# Mutations in a minibinder against the exodeoxyribonuclease 7 small subunit

The target was the small subunit of exodeoxyribonuclease 7 from Candidatus Curtissbacteria, or possibly one domain of it. The site was a long, largely hydrophobic helical surface, bordered by polar residues and a short acidic loop.

Target sequence: MAKDFNFTKALSRLEEIVQKLEKQDLDLEESVNLLAEGLTLHKKCQDQLKHAQSKIDKLLSVKGGELK

Starting binder, 80 residues: MSEEEELEEKQKKLNELLLRIIKIVFRKIAKEGGKNSKDFWRSVLKFVIEAFIKISLEEGKDLEEILKEIEALLKEFKEQ

Predicted complex (target, then binder):
């Protein structure tokens, strides 16, 4: 189960990555590695938001059928 | 705040953070290009451009807007 994925921690990590890139004098290889990590975190977060939206859409479809 | 508004704000925040990361890395490529091999440079640049296009489309930017931003970033790269 993907229940252990922590959306809040992932968002905080993305903010940390931005701050490191803005303030630290990282070499290019480390900077690209942080970007790759950011893409992975973004993908996981986006997938969770899409699943939440899909659940809401299904619930609204059932309730919308009753109202209309 | 409704749950739908909260989801939309979270998506916008995620995209904004990632685009900032992409732009910072792009600028580092422009400043540090002389330190790495040409093949490494081209591979990294291609990767960054592809990521920029993907996220920009997800934000709803049209193709002309994306191309203008890429052009501006590439001008910084050429000016060394």
């Amino acid at each position: 189960m993907a229940k252990d994925f922590n959306f809040t921690k992932a968002l905080s990590r993305l903010e940390e990555i931005v701050q490191k890139l803005e303030k630290q004098d990282l070499d290019l290889e480390e900077s690209v590695n942080l970007l790759a990590e950011g893409l992975t975190l973004h993908k996981k977060c986006q997938d969770q938001l899409k699943h939440a939206q899909s659940k809401i859409d299904k619930l609204l479809s059932v309730k919308g059928g009753e109202l209309k | 705040m409704s749950e739908e508004e909260e989801l939309e704000e979270k998506q916008k925040k995620l995209n904004e953070l990632l685009l900032r990361i992409i732009k910072i890395v792009f600028r580092k490529i422009a400043k540090e290009g002389g330190k790495n091999s040409k093949d490494f440079w081209r591979s990294v640049l291609k990767f960054v451009i592809e990521a920029f296009i993907k996220i920009s489309l997800e934000e709803g930017k049209d193709l002309e807007e994306i191309l203008k931003e890429i052009e501006a970033l590439l001008k910084e790269f050429k000016e060394q």

Binder helix 1 ran along the site and supplied most of the starting interface, with support from helix 2. All structures and outcomes were computed rather than measured, each ranking reflecting how a structure prediction model rated that variant's interface.

Trial 1. The starting design received K13R in helix 1 and F47Y and E58M in helix 2. K13 had touched target L11 and formed a salt bridge with E15, F47 had rested on target L35 and L39, and E58 had hydrogen-bonded to target Q46. The variant ranked better and became the parent sequence. R13 kept the lysine's partners, Y47 made no consistent contact, and M58 lay against target H42 and Q46. Methionine's flexible, nonpolar chain may have suited that patch, but no mutation could be credited individually.

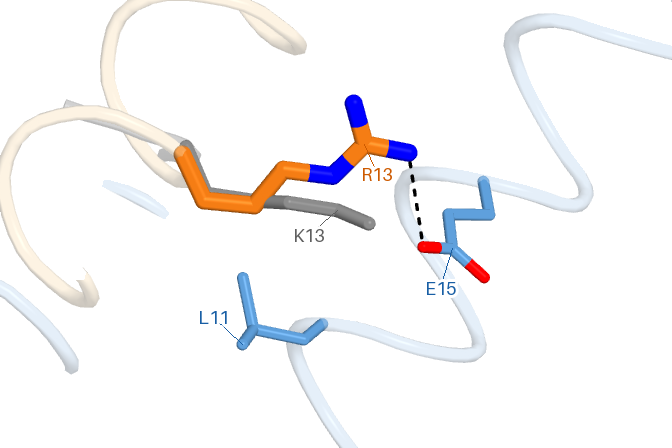
K13R beside target L11 and E15, with the old side chain in gray, the new one in orange and target residues in blue. Each close-up shows one of several predicted models, with close polar atoms joined by dashes; only those that persist from model to model count as bonds in the text.

Trial 2. E32A shortened a glutamate at the end of helix 1 that leaned on target L28. The design ranked far worse. Alanine did not reach the target, and farther along the helix binder N15 lost its hydrogen bond to target H42 while binder L18 left target G38 and L39. A long, polar side chain here may have helped to seat the whole helix.

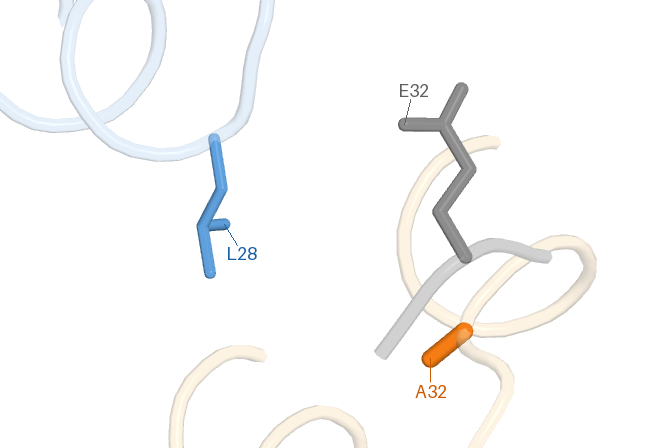
E32A beside target L28.

Trial 3. F40R replaced a helix 2 phenylalanine that had no lasting contact with the target. This mutation was computed to be favorable and was carried forward. R40 formed a salt bridge with target E29, so the gain probably came from turning an unengaged hydrophobic position into a partner for an acidic residue.

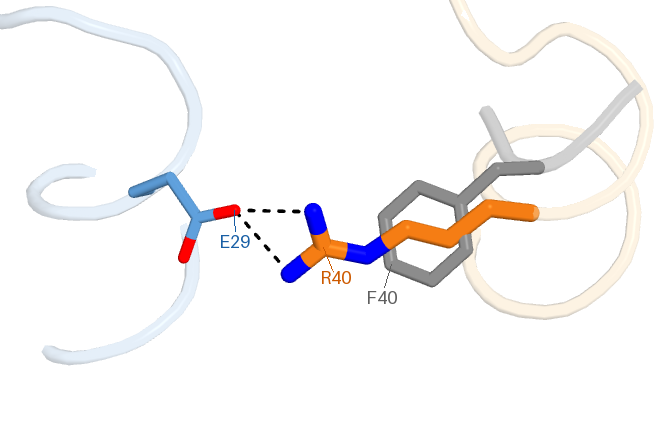
F40R beside target E29.

Trial 4. I29L in helix 1 was paired with R40K in helix 2. I29 had contacted target V32, and R40 had bridged to target E29. Together the mutations ranked lower than the parent sequence. L29 moved onto target L28, while K40 preserved the salt bridge. With charge conserved, the cost may have lain in shape, either leucine's different branching or the loss of arginine's broad guanidinium group.

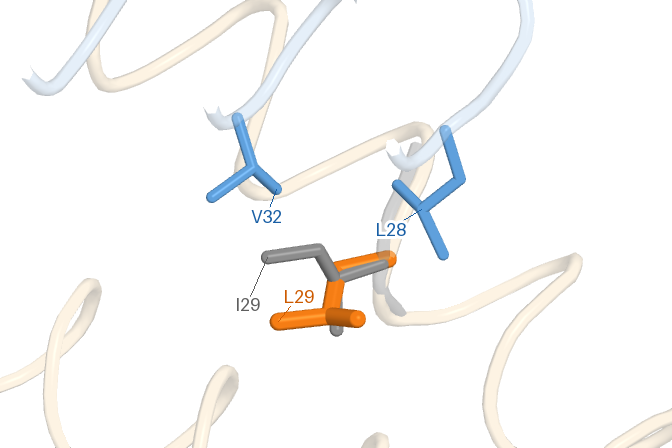
I29L with target L28 and V32.

Trial 5. I22W and E32V in helix 1 were combined with M58Y in helix 2. I22 had only grazed target L35, E32 had lain against target L28, and M58 by then just brushed target Q46. The combination was computed to be strongly unfavorable. W22 settled on target L35, V32 lost hold of the target, and Y58 skimmed target Q46 and K50. Given trial 2, removal of E32 was a plausible cause, although either large aromatic could have contributed.

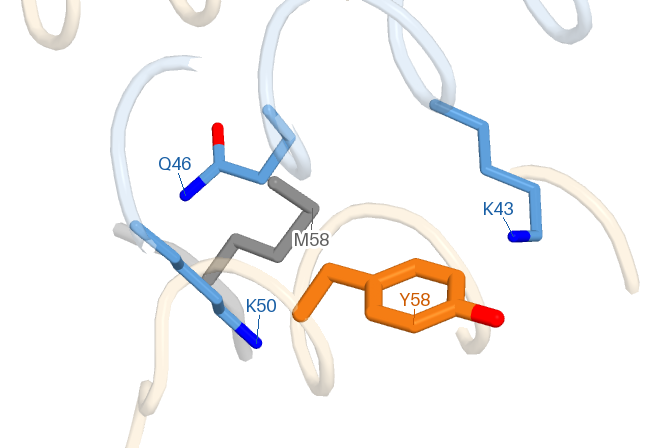
M58Y near target K43, Q46 and K50, with the old binder overlaid on the new pose.

Trial 6. E4D altered a residue early in helix 1 that touched target I56, and V48I enlarged a helix 2 residue against target L35. The variant ranked worse. I48 still met target L35, but D4 had no regular partner, and binder V25 and W41 parted from target S31 and E29, respectively. Aspartate may have been too short, or the added bulk at 48 may have disturbed nearby packing.

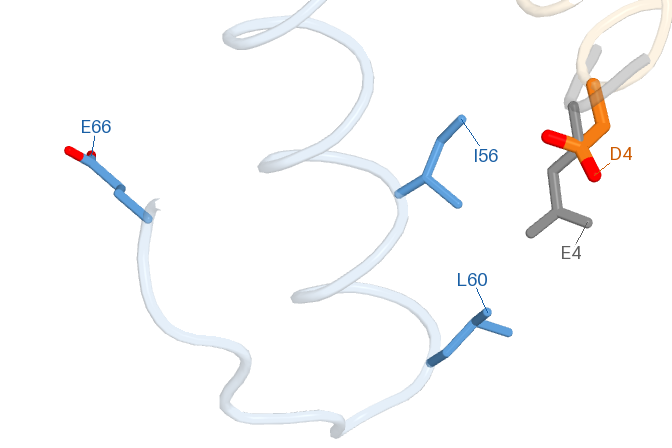
E4D with target I56, L60 and E66.

Trial 7. K28E reversed the charge of a helix 1 lysine that contacted target S31 and hydrogen-bonded to the backbone of target L26. It ranked far lower. E28 made a hydrogen bond to target S31, but the backbone bond was gone. A carboxylate cannot donate to a backbone carbonyl as lysine can, and it was probably also repelled by D25 and D27 in the target loop.

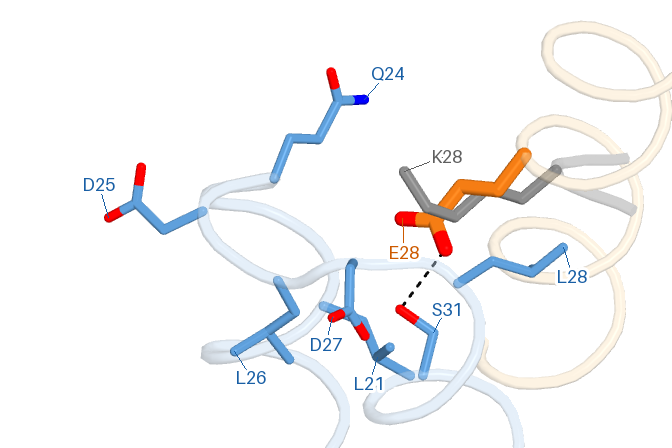
K28E with target D25, L26, D27, L28 and S31.

Trial 8. L7F and I22M both fell in helix 1. L7 had nestled among target A52, Q53 and I56, whereas I22 scarcely reached target L35. The pair ranked much worse than the parent sequence. F7 traded the leucine's partners for target L49, and M22 stayed at the fringe of target L35 and L39. A poor fit of the rigid ring seemed the likelier explanation, though it was not tested alone.

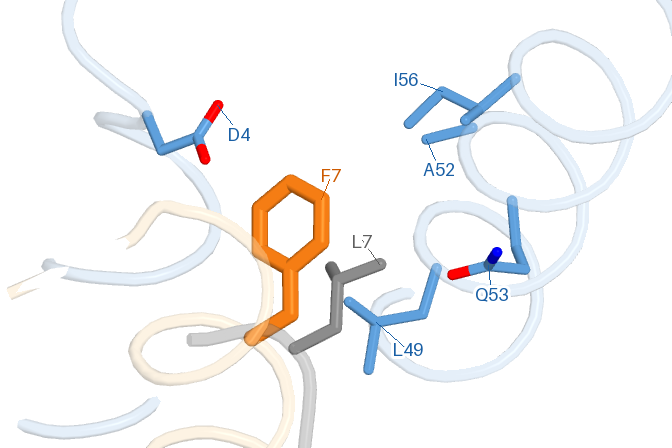
L7F with target L49, A52, Q53 and I56.

Trial 9. L14M changed a helix 1 leucine surrounded by target L11, H42, C45 and Q46. The mutation was computed to be unfavorable. Methionine gave up target Q46 and extended to target F7 and L14, while binder L7 slipped from target A52 and I56 toward L49. The longer reach apparently did not make up for losing leucine's compact fit and disturbing neighboring contacts.

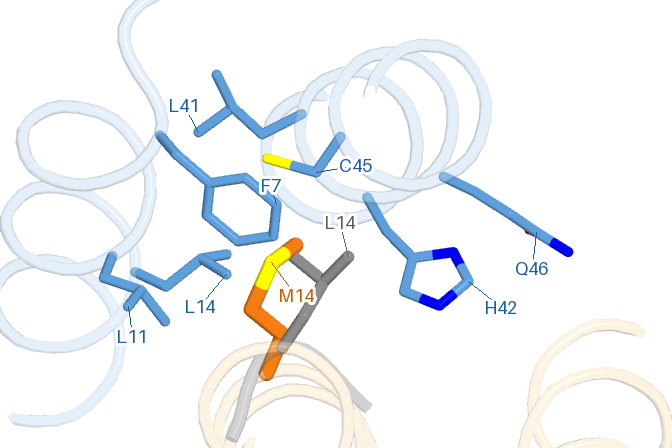
Binder mutation L14M among target F7, L11, L14, H42, C45 and Q46.

Trial 10. This trial combined R20K in helix 1, G33P in the following loop and the reversion Y47F in helix 2. R20 had touched target V18 and formed a salt bridge with E22, G33 had glanced off target L28, and Y47 had come to rest on target L39. The result ranked far worse. K20 retained target V18 but not the salt bridge, P33 stood clear of the target, and F47 contacted target L35 and L39. The lost charge pair or a loop stiffened by proline could have been responsible, and binder E32, next to the proline, also left target L28.

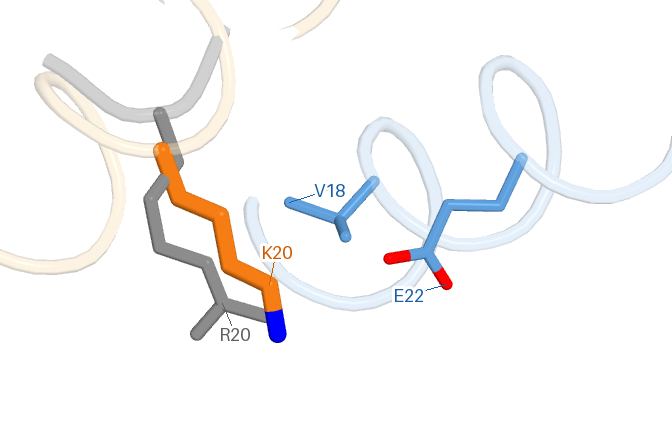
R20K with target V18 and E22.

Trial 11. L18M replaced a helix 1 leucine lying against target L39 and H42, and I49S replaced a helix 2 residue outside the interface. The design ranked higher, and both mutations entered the parent sequence. M18 kept the leucine's partners and added target G38, while S49 remained unengaged. Binder K28 also gained contact with target D27, and binder I55 with target H42. Methionine may have filled the hollow over the target glycine, although an indirect effect of S49 could not be excluded.

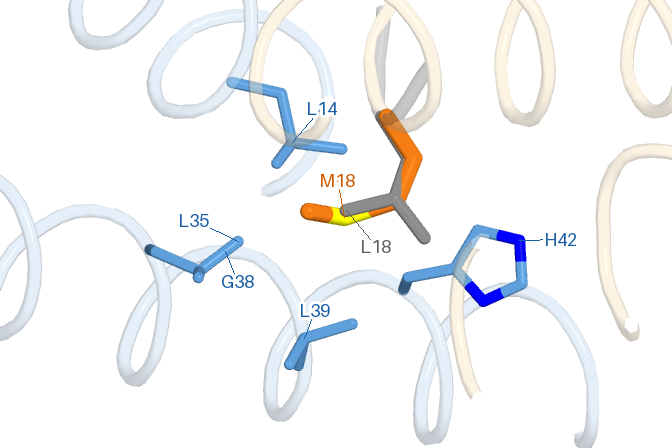
L18M with target L35, G38, L39 and H42.

Trial 12. L17I moved the branch point of a helix 1 side chain that met target L14 and E15. The ranking was essentially unchanged, and the parent sequence was retained. I17 contacted the same residues, suggesting that this position accepted either aliphatic shape.

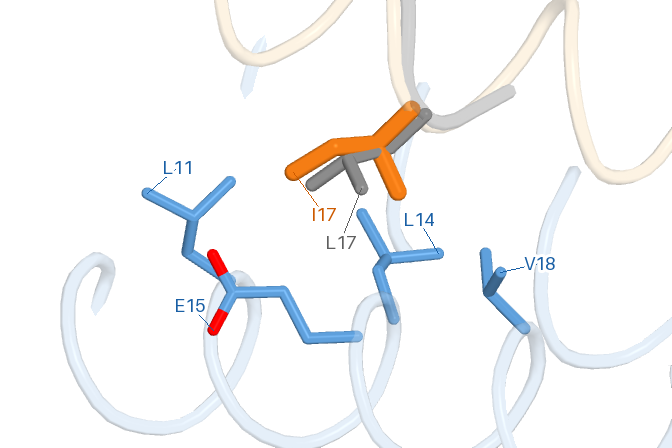
L17I with target L11, L14, E15 and V18.

Trial 13. E3L replaced a glutamate near the start of helix 1 that only brushed target I56. The variant ranked about level with the parent sequence and was not adopted. L3 made firmer contact with target I56, but binder E4 lost its own contact there, so one interaction may simply have substituted for another.

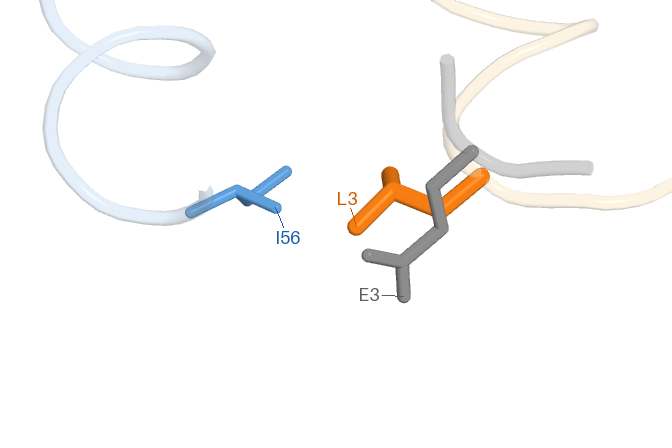
E3L beside target I56.

Trial 14. K28I changed the helix 1 lysine that now formed a salt bridge with target D25, hydrogen-bonded to the target L26 backbone and lay along target D27, L28 and S31. It ranked lower. Isoleucine still touched target L28 and S31 but could make neither polar interaction. The penalty was smaller than for K28E, consistent with a loop that preferred a positive side chain to a neutral one, and a neutral one to a negative one.

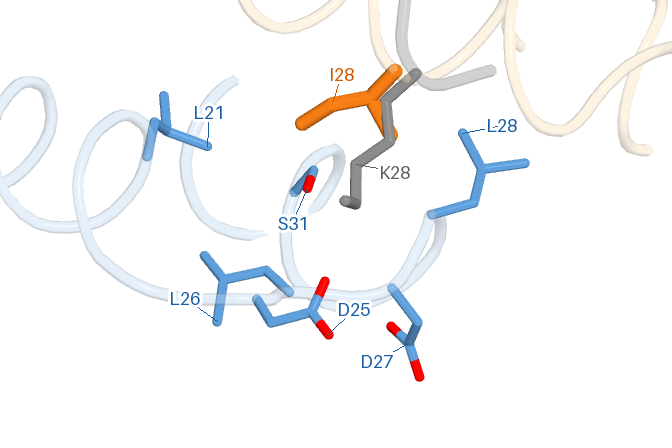
K28I with target D25, L26, D27, L28 and S31.

Trial 15. V44Y placed an aromatic ring at a helix 2 position that had been in marginal contact with target V32. This was computed to be unfavorable. Y44 lay against target L28 and V32, while binder K28 lost its packing along target D27, L28 and S31, though it gained a hydrogen bond to S31. The tyrosine may have crowded the lysine out of its preferred placement.

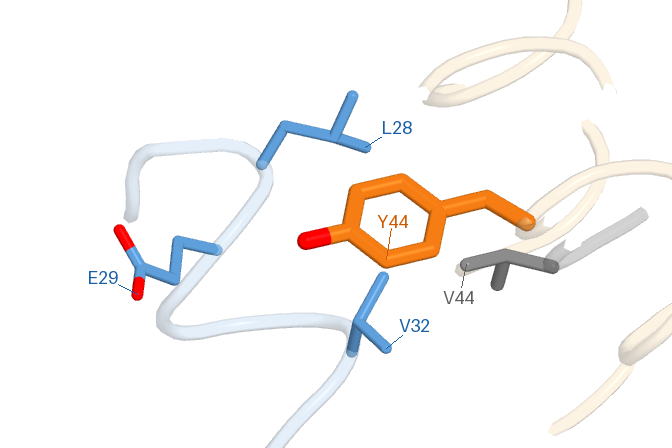
V44Y with target L28, E29 and V32.

Trial 16. I21T, I24T and E32I were made together in helix 1. I21 had sat among target I17, V18, L21 and L35, I24 against target L21 and E22, and E32 against target L28. The variant ranked much lower. T21 lost target I17 and V18, whereas T24 and I32 kept their partners, and binder K28 lost its hydrogen bond to the target loop. Small, polar threonine probably suited the hydrophobic center poorly, but removal of E32 may again have contributed.

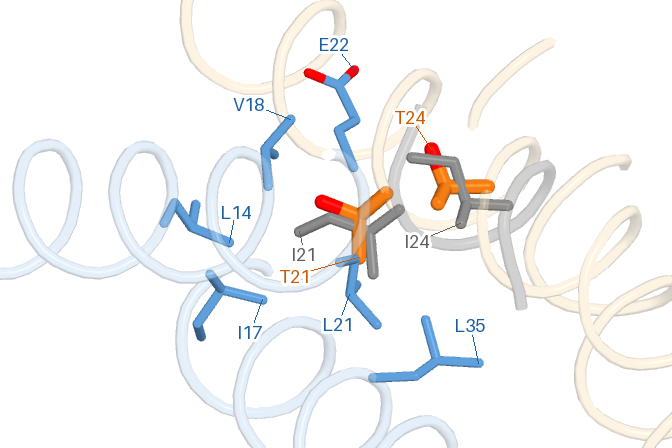
I21T and I24T with target I17, V18, L21, E22 and L35.

The best design was that of trial 11, which carried K13R, L18M, F40R, F47Y, I49S and E58M. It ranked far better than the starting design, and its interface was predicted with confidence.

Final binder: MSEEEELEEKQKRLNELMLRIIKIVFRKIAKEGGKNSKDRWRSVLKYVSEAFIKISLMEGKDLEEILKEIEALLKEFKEQ

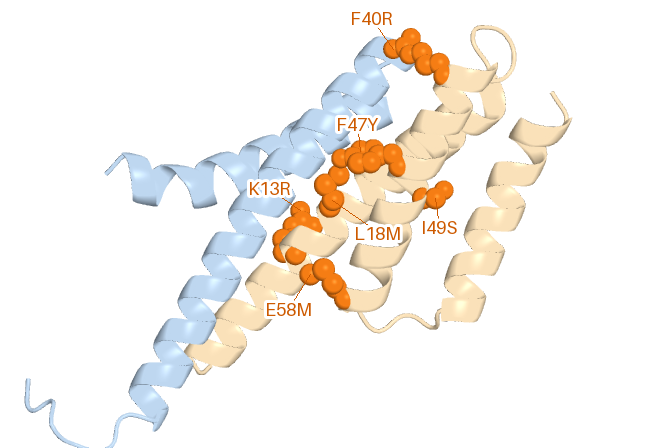
The final complex, with the target in pale blue, the binder in pale orange and side chains that differ from the start as orange spheres.

Against this target, the predictions favored an aliphatic stripe along binder helix 1, formed by L7, L14, L17, M18, I21, I24 and V25. Leucine was preferred to methionine at 14, whereas methionine at 18, facing target G38, belonged to a favorable pair. Position 17 accepted leucine or isoleucine. On helix 2, W41, Y47, V48, I55 and M58 widened the contact surface.

Around that stripe, the predictions favored basic residues opposite the target's acids: binder R13 with target E15, R20 with E22, K28 with the D25 loop, and R40 with E29. Single mutations supported K28 and R40 directly. Binder N15 added a hydrogen bond to target H42. Glutamate was preferred at binder position 32, since every variant lacking it ranked far worse, although only alanine was tested alone and the contacts did not fully explain the preference.

The predictions argued most clearly against removing or reversing the binder's charge at 28 and against truncating E32. They also disfavored tyrosine at 44 and, in combined mutations only, phenylalanine at 7, threonine at 21 and 24, and proline at 33. Extra bulk tended not to help where it displaced contacts already in place.